Mutating a minibinder against bile acid 7-alpha dehydratase

This site on bile acid 7-alpha dehydratase, from Actinomycetes, posed a problem of mixed chemistry. Aromatic and aliphatic side chains lay among charged and polar ones, so a binder had to cover greasy surface without stranding groups that need hydrogen-bond partners. No experimental measurements were used, and all structures and binding effects below are computational predictions.

Target sequence: MDLAAIEDVRRLKYRYFRTLDLKLWDEFADTLAEDAVGRYGTHALGEPLVFEGRAAITEFMRANLGPAIVTVHIAHHPEITVDGDTATGSWAFEDTVIATEFGALIRGAGYYSDRYRRDADGNWRIVETGYRRIYESSQSLADTPSFALLSNMWATPTGQ

Starting binder, 63 residues: MEEKIEELEELLEKVIENHNLSDAKEAFKLIKEMEEDGDPDDDEKEYLRFIKIIIIFMVLSPH

Modelled complex:
């Protein structure tokens, strides 16, 4: 068991979600191999959305997760298997999306199934990532008027 | 309402094809106009509610 590689893969997945949530797109892209494949499923599509390549994945996230879209992803319970310069990981995850322009609060949870590769520069990167949701849900903010988004770190303050 | 439904279906096709936030915002703007100005019947209200849910999950759920 290569505990150092397991820790490196653990930190890689944490960096993927941190940079996604903090909209740090250059750092987000660096968590992905150039040839990475992302499979992002939702029951509304029937089949997962499949993005081929670091650039396509990053552009999709950047285009859809602008300042008005608040996300938080939490990853837990990794089961990571390392075999030389390759690894696989299973992760429980949950997420929250707040999109006030759409009047929606979205929550879900499921499991990511990932593959990783240690590149020639010595860094681990994601080569395949995808998930299956146990559940996903939407709450209408119009139907729950007591909900108030009290802060959004991306909001432009009036007195800046 | 018939012309608005056609326009909405065209926007929905763009959302399905492109999965981008700007098309989804345009569709939601149109749906809001249809809800406020179009005097939808109960079936039309349910259709619009369902379309909003579909758009939200297509654009905001994958990641």
């Amino acid at each position: 068991m290569d505990l150092a590689a397991i820790e490196d893969v653990r930190r890689l997945k944490y960096r993927y979600f941190r940079t996604l949530d903090l909209k740090l797109w250059d750092e987000f892209a660096d968590t992905l191999a150039e040839d990475a494949v992302g499979r992002y499923g939702t029951h509304a599509l029937g089949e997962p959305l499949v993005f081929e390549g670091r650039a396509a994945i990053t552009e999709f996230m950047r285009a859809n997760l602008g300042p008005a879209i608040v996300t938080v992803h939490i990853a837990h319970h990794p089961e990571i298997t390392v075999d030389g310069d390759t690894a696989t990981g299973s992760w429980a995850f949950e997420d929250t999306v707040i999109a006030t322009e759409f009047g929606a609060l979205i929550r879900g949870a499921g499991y990511y199934s990932d593959r990783y590769r240690r590149d020639a520069d010595g860094n681990w990167r994601i080569v395949e990532t995808g998930y299956r949701r146990i559940y996903e849900s939407s709450q209408s903010l119009a139907d729950t008027p007591s909900f108030a988004l009290l802060s959004n770190m991306w909001a432009t303050p009036t007195g800046q | 309402m018939e012309e608005k439904i056609e326009e909405l279906e065209e926007l929905l096709e763009k959302v399905i094809e492109n999965h981008n936030l700007s098309d989804a915002k345009e569709a939601f703007k149109l749906i809001k106009e249809m809800e406020e100005d179009g005097d939808p019947d109960d079936d039309e209200k349910e259709y619009l509610r369902f379309i909003k849910i579909i758009i939200i999950f297509m654009v905001l759920s994958p990641h």

The starting binder met the target through its second and third helices, the loop before helix 2, and its C-terminal tail. Each mutant was built on the best design up to that point, called the parent, and compared with it.

1. Ile56Leu/Ser61Thr on the binder raised predicted binding over the starting design. In helix 3, Leu56 kept contact with the target's Phe102 and Ala104 but let go of Ile106. In the tail, Thr61 picked up that same Ile106 and kept serine's backbone hydrogen bonds to the target's Tyr131 and Arg133, while losing one to Glu136. Threonine's extra methyl may have suited this partly nonpolar spot, though neither mutation was tried alone. Both were carried forward.

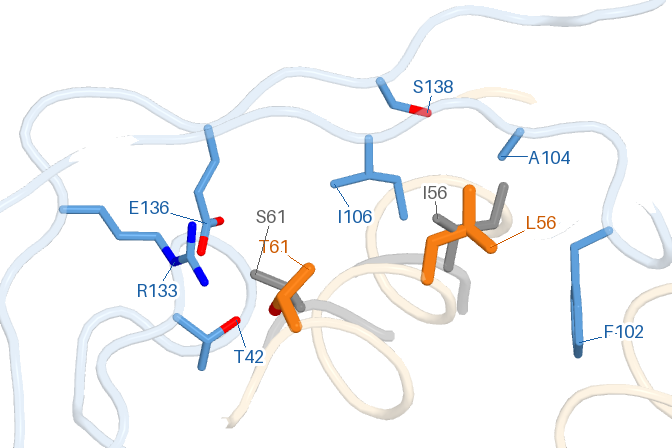
Ile56Leu/Ser61Thr near the target's Phe102, Ile106, Arg133 and Glu136, with old side chains gray, new ones orange and target residues blue. Here and below, any dashes link polar atoms that lie close in one sampled model; a bond that most other predictions lack is treated as absent in the text.

2. Asn20Gln/Ala24Thr, placed in the parent, seemed unfavorable to predicted binding. Loop residue 20 only grazed the target's Asn64 in either form, and residue 24 in helix 2 stayed against the target's Phe102. Elsewhere, binder Val59 lost its backbone hydrogen bond to the target's Asn64, and binder Leu60 lost the target's Ile106. A branched threonine may have nudged the helices out of place. The parent stayed.

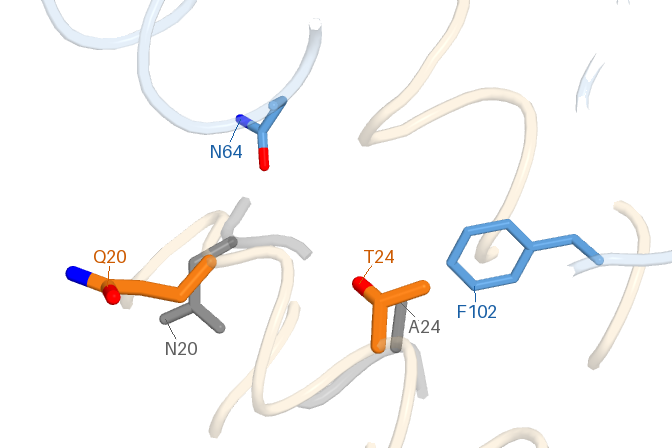
Asn20Gln/Ala24Thr beside the target's Asn64 and Phe102.

3. Relative to the parent, His63Phe made a better predicted binder. The terminal histidine had touched the target's Leu20, Met61, Leu65 and His73, hydrogen bonding to His73 and, through backbone, to Tyr16 and Tyr112. Phenylalanine gave up the tyrosine bonds and lay against the target's Phe60, Met61, Asn64 and Leu65, with a backbone hydrogen bond to His73. These largely hydrophobic neighbors probably suited a less polar ring. The mutant became the parent.

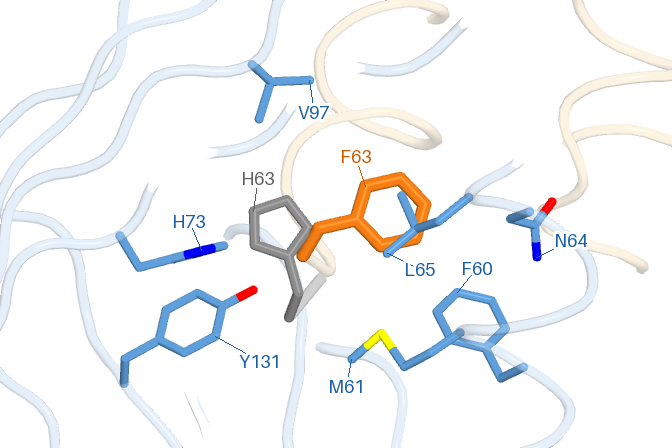
His63Phe among the target's Phe60, Met61, Asn64, Leu65 and His73.

4. Thr61Gln was modeled next, and it appeared to impair binding severely. Glutamine kept threonine's hydrogen bonds to the target's Thr42, Tyr131 and Arg133, and added one to Glu136 along with broader side-chain contact. The contacts therefore did not explain the drop. A long, flexible polar chain may have cost too much to order and desolvate here. Thr61 stayed.

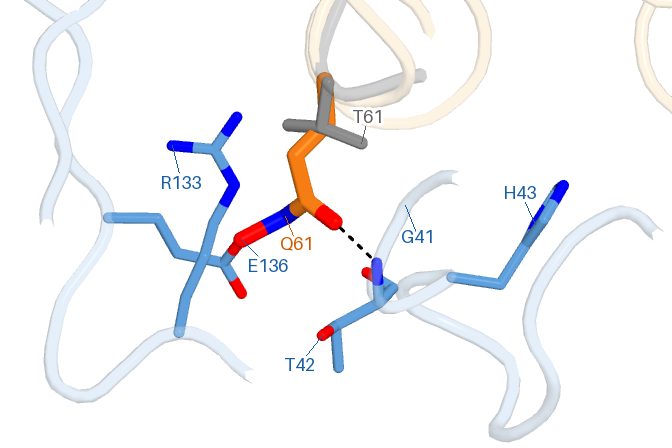
Thr61Gln near the target's Gly41, Thr42, Arg133 and Glu136.

5. The model suggested that Leu21Val/Lys25Leu, both in helix 2, left affinity higher than before. Val21 retained contact with the target's Asn64 and Phe102, including the backbone hydrogen bond to Asn64, but lost Ile69. Leu25 gave up lysine's salt bridge to the target's Glu101 while still resting against Glu101 and Phe102. The salt bridge was evidently dispensable, perhaps because nonpolar cover for the ring was worth more. The pair was carried forward.

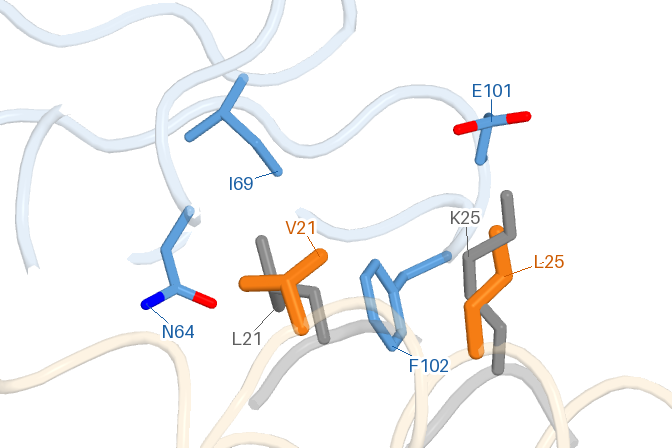
Leu21Val/Lys25Leu with the target's Asn64, Ile69, Glu101 and Phe102.

6. With Asn20Leu on the binder, predicted binding was about flat. Like asparagine, leucine only brushed the target's Asn64, so the new hydrophobic side chain probably had little to bury itself against. The parent kept Asn20.

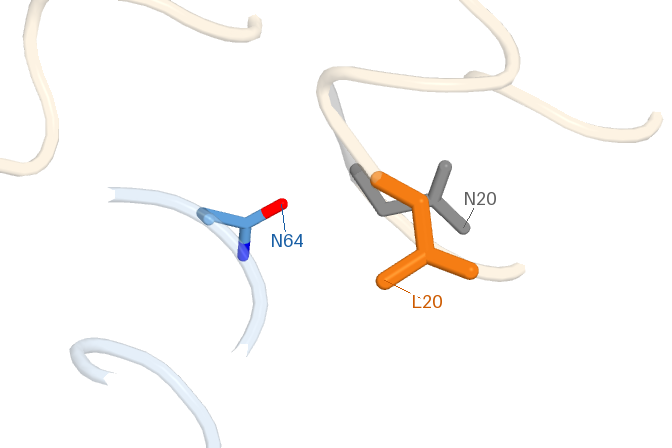
Asn20Leu next to the target's Asn64.

7. Leu60Phe/Thr61Leu seemed unfavorable to binding in the modeled parent. At the end of helix 3, phenylalanine extended leucine's contacts with the target's Ala99 and Ile106 to Ile69, Val97 and Phe102. Leu61 reached the target's Arg133 and Glu136 but, having no hydroxyl, lost the hydrogen bond to the Thr42 backbone. As with glutamine, a larger residue 61 accompanied a worse result, although the new ring could also have been responsible. Neither was kept.

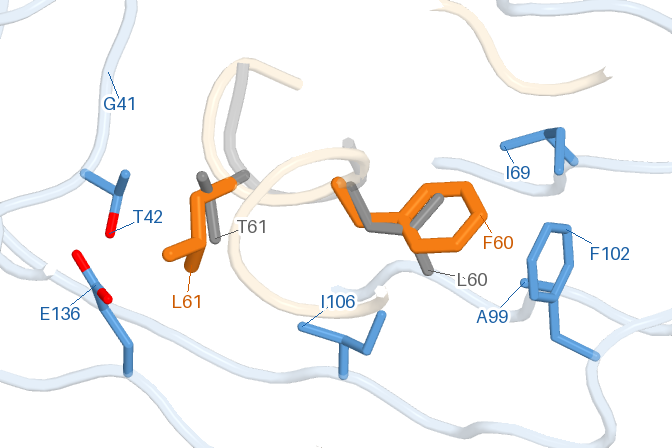
Leu60Phe/Thr61Leu near the target's Thr42, Ala99, Phe102, Ile106 and Glu136.

8. Compared with the parent, Phe57Gln/Pro62Leu gave a better predicted binder. In helix 3, Phe57 had leaned on the target's Glu136 and Ser137, whereas glutamine hydrogen bonded to Glu136 and touched Thr42 and Leu45. An amide is a more natural partner for a carboxylate than a phenyl ring is. In the tail, Leu62 kept proline's contacts with the target's Tyr40, Leu49 and Phe60, and the backbone hydrogen bond to Tyr131. Either could have supplied the gain, and both were carried forward.

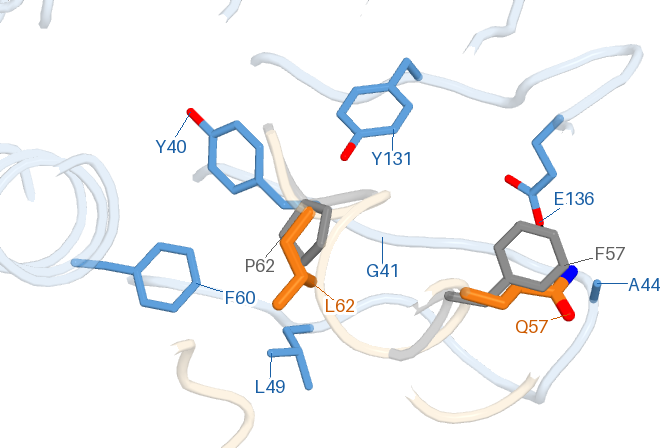
Phe57Gln/Pro62Leu with the target's Tyr40, Leu49, Phe60, Tyr131 and Glu136.

9. Phe28Leu/Leu62Met appeared in the model to leave binding essentially unaffected. Leu28 in helix 2 still met the target's Phe102, and Met62 kept leucine's contacts while also reaching the target's Phe51. Both swaps preserved hydrophobic character, which may be why the pair was tolerated. The parent was unchanged.

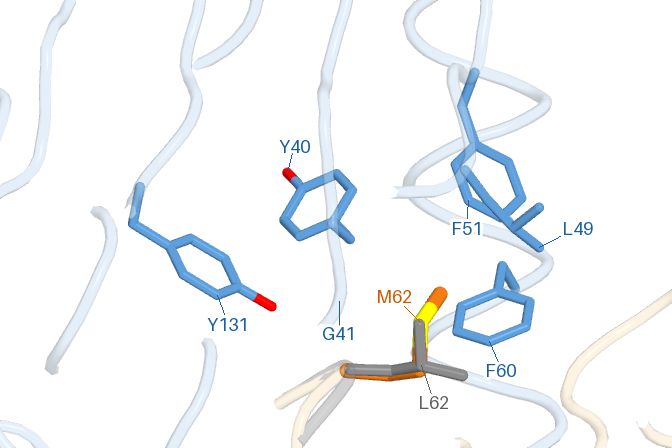
Leu62Met among the target's Tyr40, Leu49, Phe51 and Phe60.

10. The model suggested that Ala24Gly/Phe63His lowered affinity. Without alanine's methyl, residue 24 hardly reached the target's Phe102, and glycine also tends to loosen a helix. His63 held on to the target's Met61, Leu65 and His73 but lost Phe60 and Asn64. This agreed with the earlier preference for phenylalanine, though the two effects could not be separated. Both were dropped.

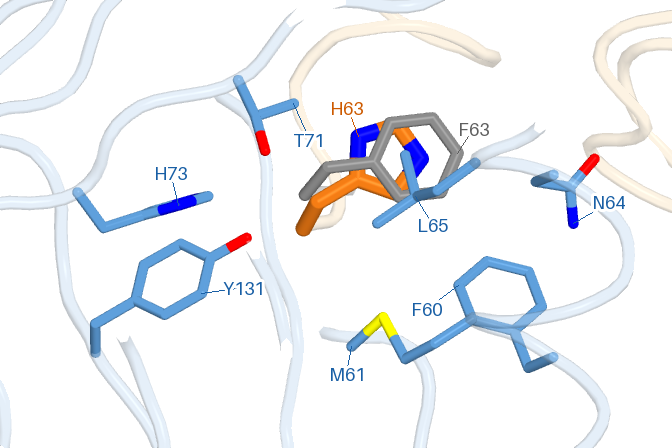
Phe63His near the target's Phe60, Met61, Leu65 and His73.

11. Leu25Asn/Leu62Ala on the binder brought predicted binding down. Asn25 hydrogen bonded to the target's Glu101 and still touched Phe102. Ala62 remained by the target's Tyr40 and Phe60 but fell short of Leu49, and binder Phe63 lost the target's Met61. Both mutations removed hydrophobic surface, so either might have caused the loss. The parent stayed.

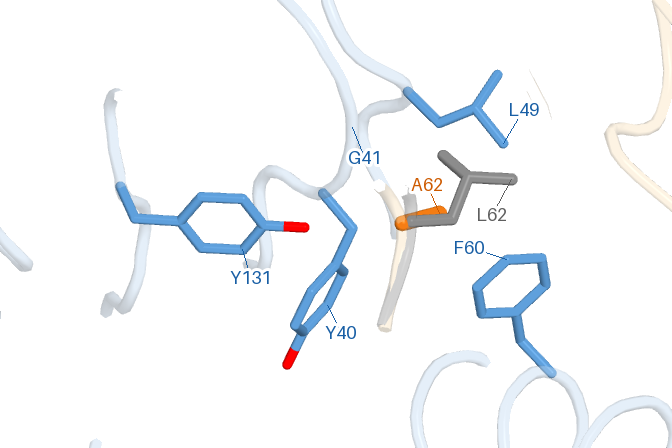
Leu62Ala with the target's Tyr40, Leu49 and Phe60.

12. In the parent, Val21Pro/Leu62Lys seemed highly unfavorable to predicted binding. Proline, which has no backbone NH, lost valine's hydrogen bond to the target's Asn64, as well as the contacts with Ile69 and Phe102. Lys62 retained only the target's Phe60, losing Tyr40, Leu49 and the backbone bond to Tyr131. A charge in that greasy pocket was probably costly, but two anchors were disturbed at once. Neither mutation was kept.

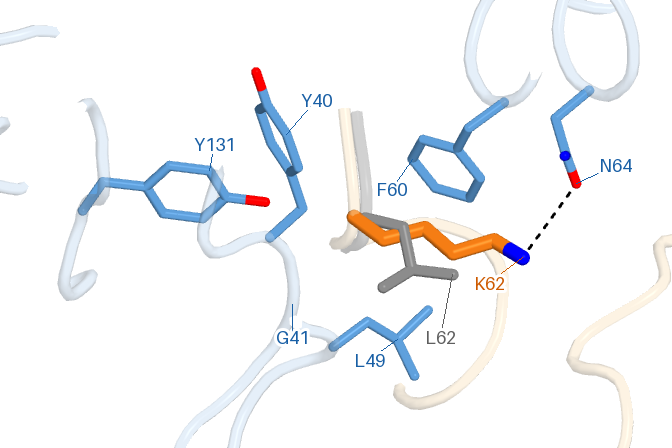
Leu62Lys near the target's Tyr40, Leu49, Phe60 and Tyr131.

13. Relative to the parent, Leu25Asn alone made a poorer predicted binder. Asparagine again hydrogen bonded to the target's Glu101, and this time lost contact with Phe102. The polar bond apparently could not replace leucine's nonpolar surface. This also meant that the loss in mutant 11 could not simply be blamed on Leu62Ala. Leu25 stayed.

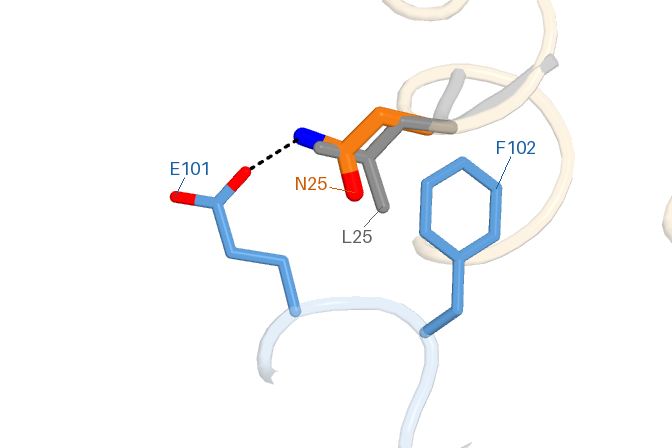
Leu25Asn beside the target's Glu101 and Phe102.

14. Modeling Asn18Thr/Lys29Leu indicated enhanced binding. Neither original residue had made lasting contact with the target. Thr18 in helix 1 only skimmed the target's Phe60, and Leu29 in helix 2 remained out of contact. Binder Asn20 did gain a hydrogen bond to the target's Asn64, but that had also appeared in mutant 9 without a benefit. The contacts left the gain unexplained, and an effect on the binder's own fold was only a guess. Both were carried forward.

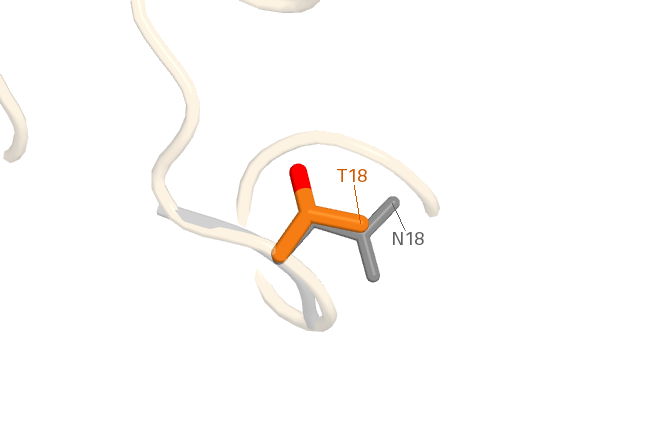
Asn18Thr on the binder, with no target residue close enough to be drawn.

15. The model suggested that Phe63Tyr left affinity about where it was. The ring traded the target's Met61 for Ile69 while keeping Asn64, Leu65 and the backbone hydrogen bond to His73. The added hydroxyl made no new hydrogen bond to the target and seemed merely tolerated. Phe63 was retained.

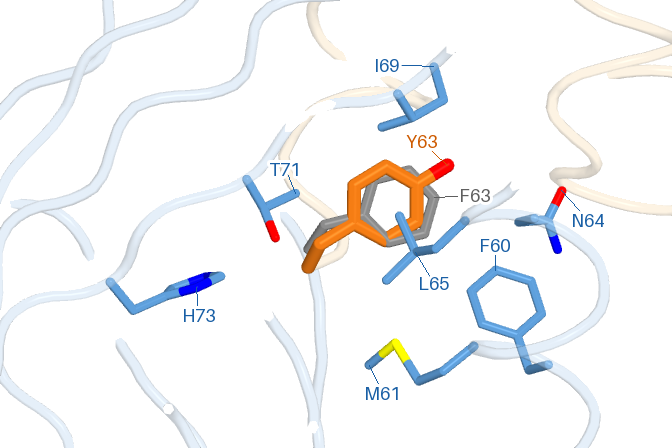
Phe63Tyr among the target's Met61, Asn64, Leu65, Ile69 and His73.

16. With Phe28Tyr/Leu62Phe on the binder, predicted binding went down. Tyr28 stayed against the target's Phe102 and added a hydrogen bond to its backbone, while Phe62 kept leucine's contacts and reached the target's Phe51. The contacts gave no reason for the decline, though a rigid ring at 62 or a partly buried hydroxyl at 28 might have carried a cost. Both were dropped.

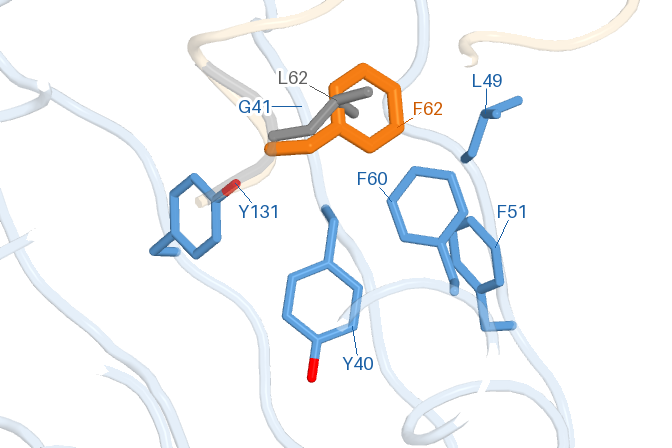
Leu62Phe among the target's Tyr40, Leu49, Phe51 and Phe60.

The best design overall was mutant 14, carrying Asn18Thr/Leu21Val/Lys25Leu/Lys29Leu/Ile56Leu/Phe57Gln/Ser61Thr/Pro62Leu/His63Phe. It was predicted to bind far better than the start, and its interface was modeled with confidence.

Final binder: MEEKIEELEELLEKVIETHNVSDALEAFLLIKEMEEDGDPDDDEKEYLRFIKIIILQMVLTLF

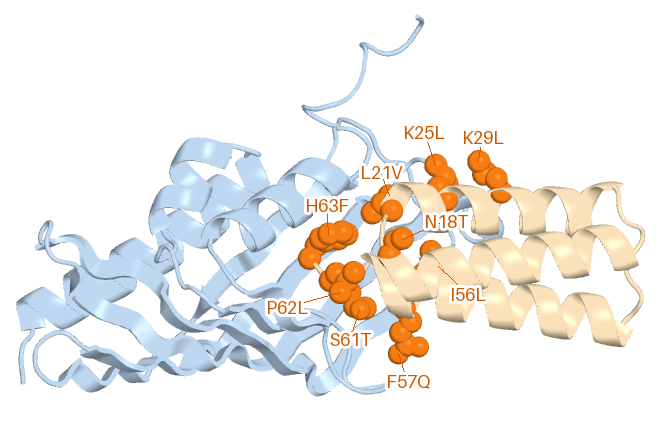
The whole final complex, with the target pale blue, the binder pale orange and side chains that differ from the start as orange spheres.

Taken together, the predictions favored a binder whose tail combined backbone hydrogen bonds with well-fitted side chains. Binder position 61 did best as a small threonine beside the target's Thr42, Tyr131 and Arg133. The best designs had a medium-sized, flexible hydrophobe at 62, leucine or methionine, against the target's Tyr40, Leu49 and Phe60. Position 63 preferred phenylalanine to histidine near the target's Met61 and Leu65, with tyrosine about equal.

The predictions also favored a nonpolar cradle for the target's Phe102, formed by binder Val21, Ala24, Leu25, Phe28 and Leu56, with binder Leu60 nearby on the target's Ala99 and Ile106. Binder Gln57 supplied a polar partner for the target's Glu136, although its benefit was never isolated.

The clearest things to avoid were glutamine at binder position 61 and asparagine at 25. Proline at 21, glycine or threonine at 24, phenylalanine at 60, leucine at 61, tyrosine at 28, and lysine, alanine or phenylalanine at 62 were suspect on the weaker evidence of double mutants. At this site, extra contacts and hydrogen bonds did not by themselves mean better predicted binding.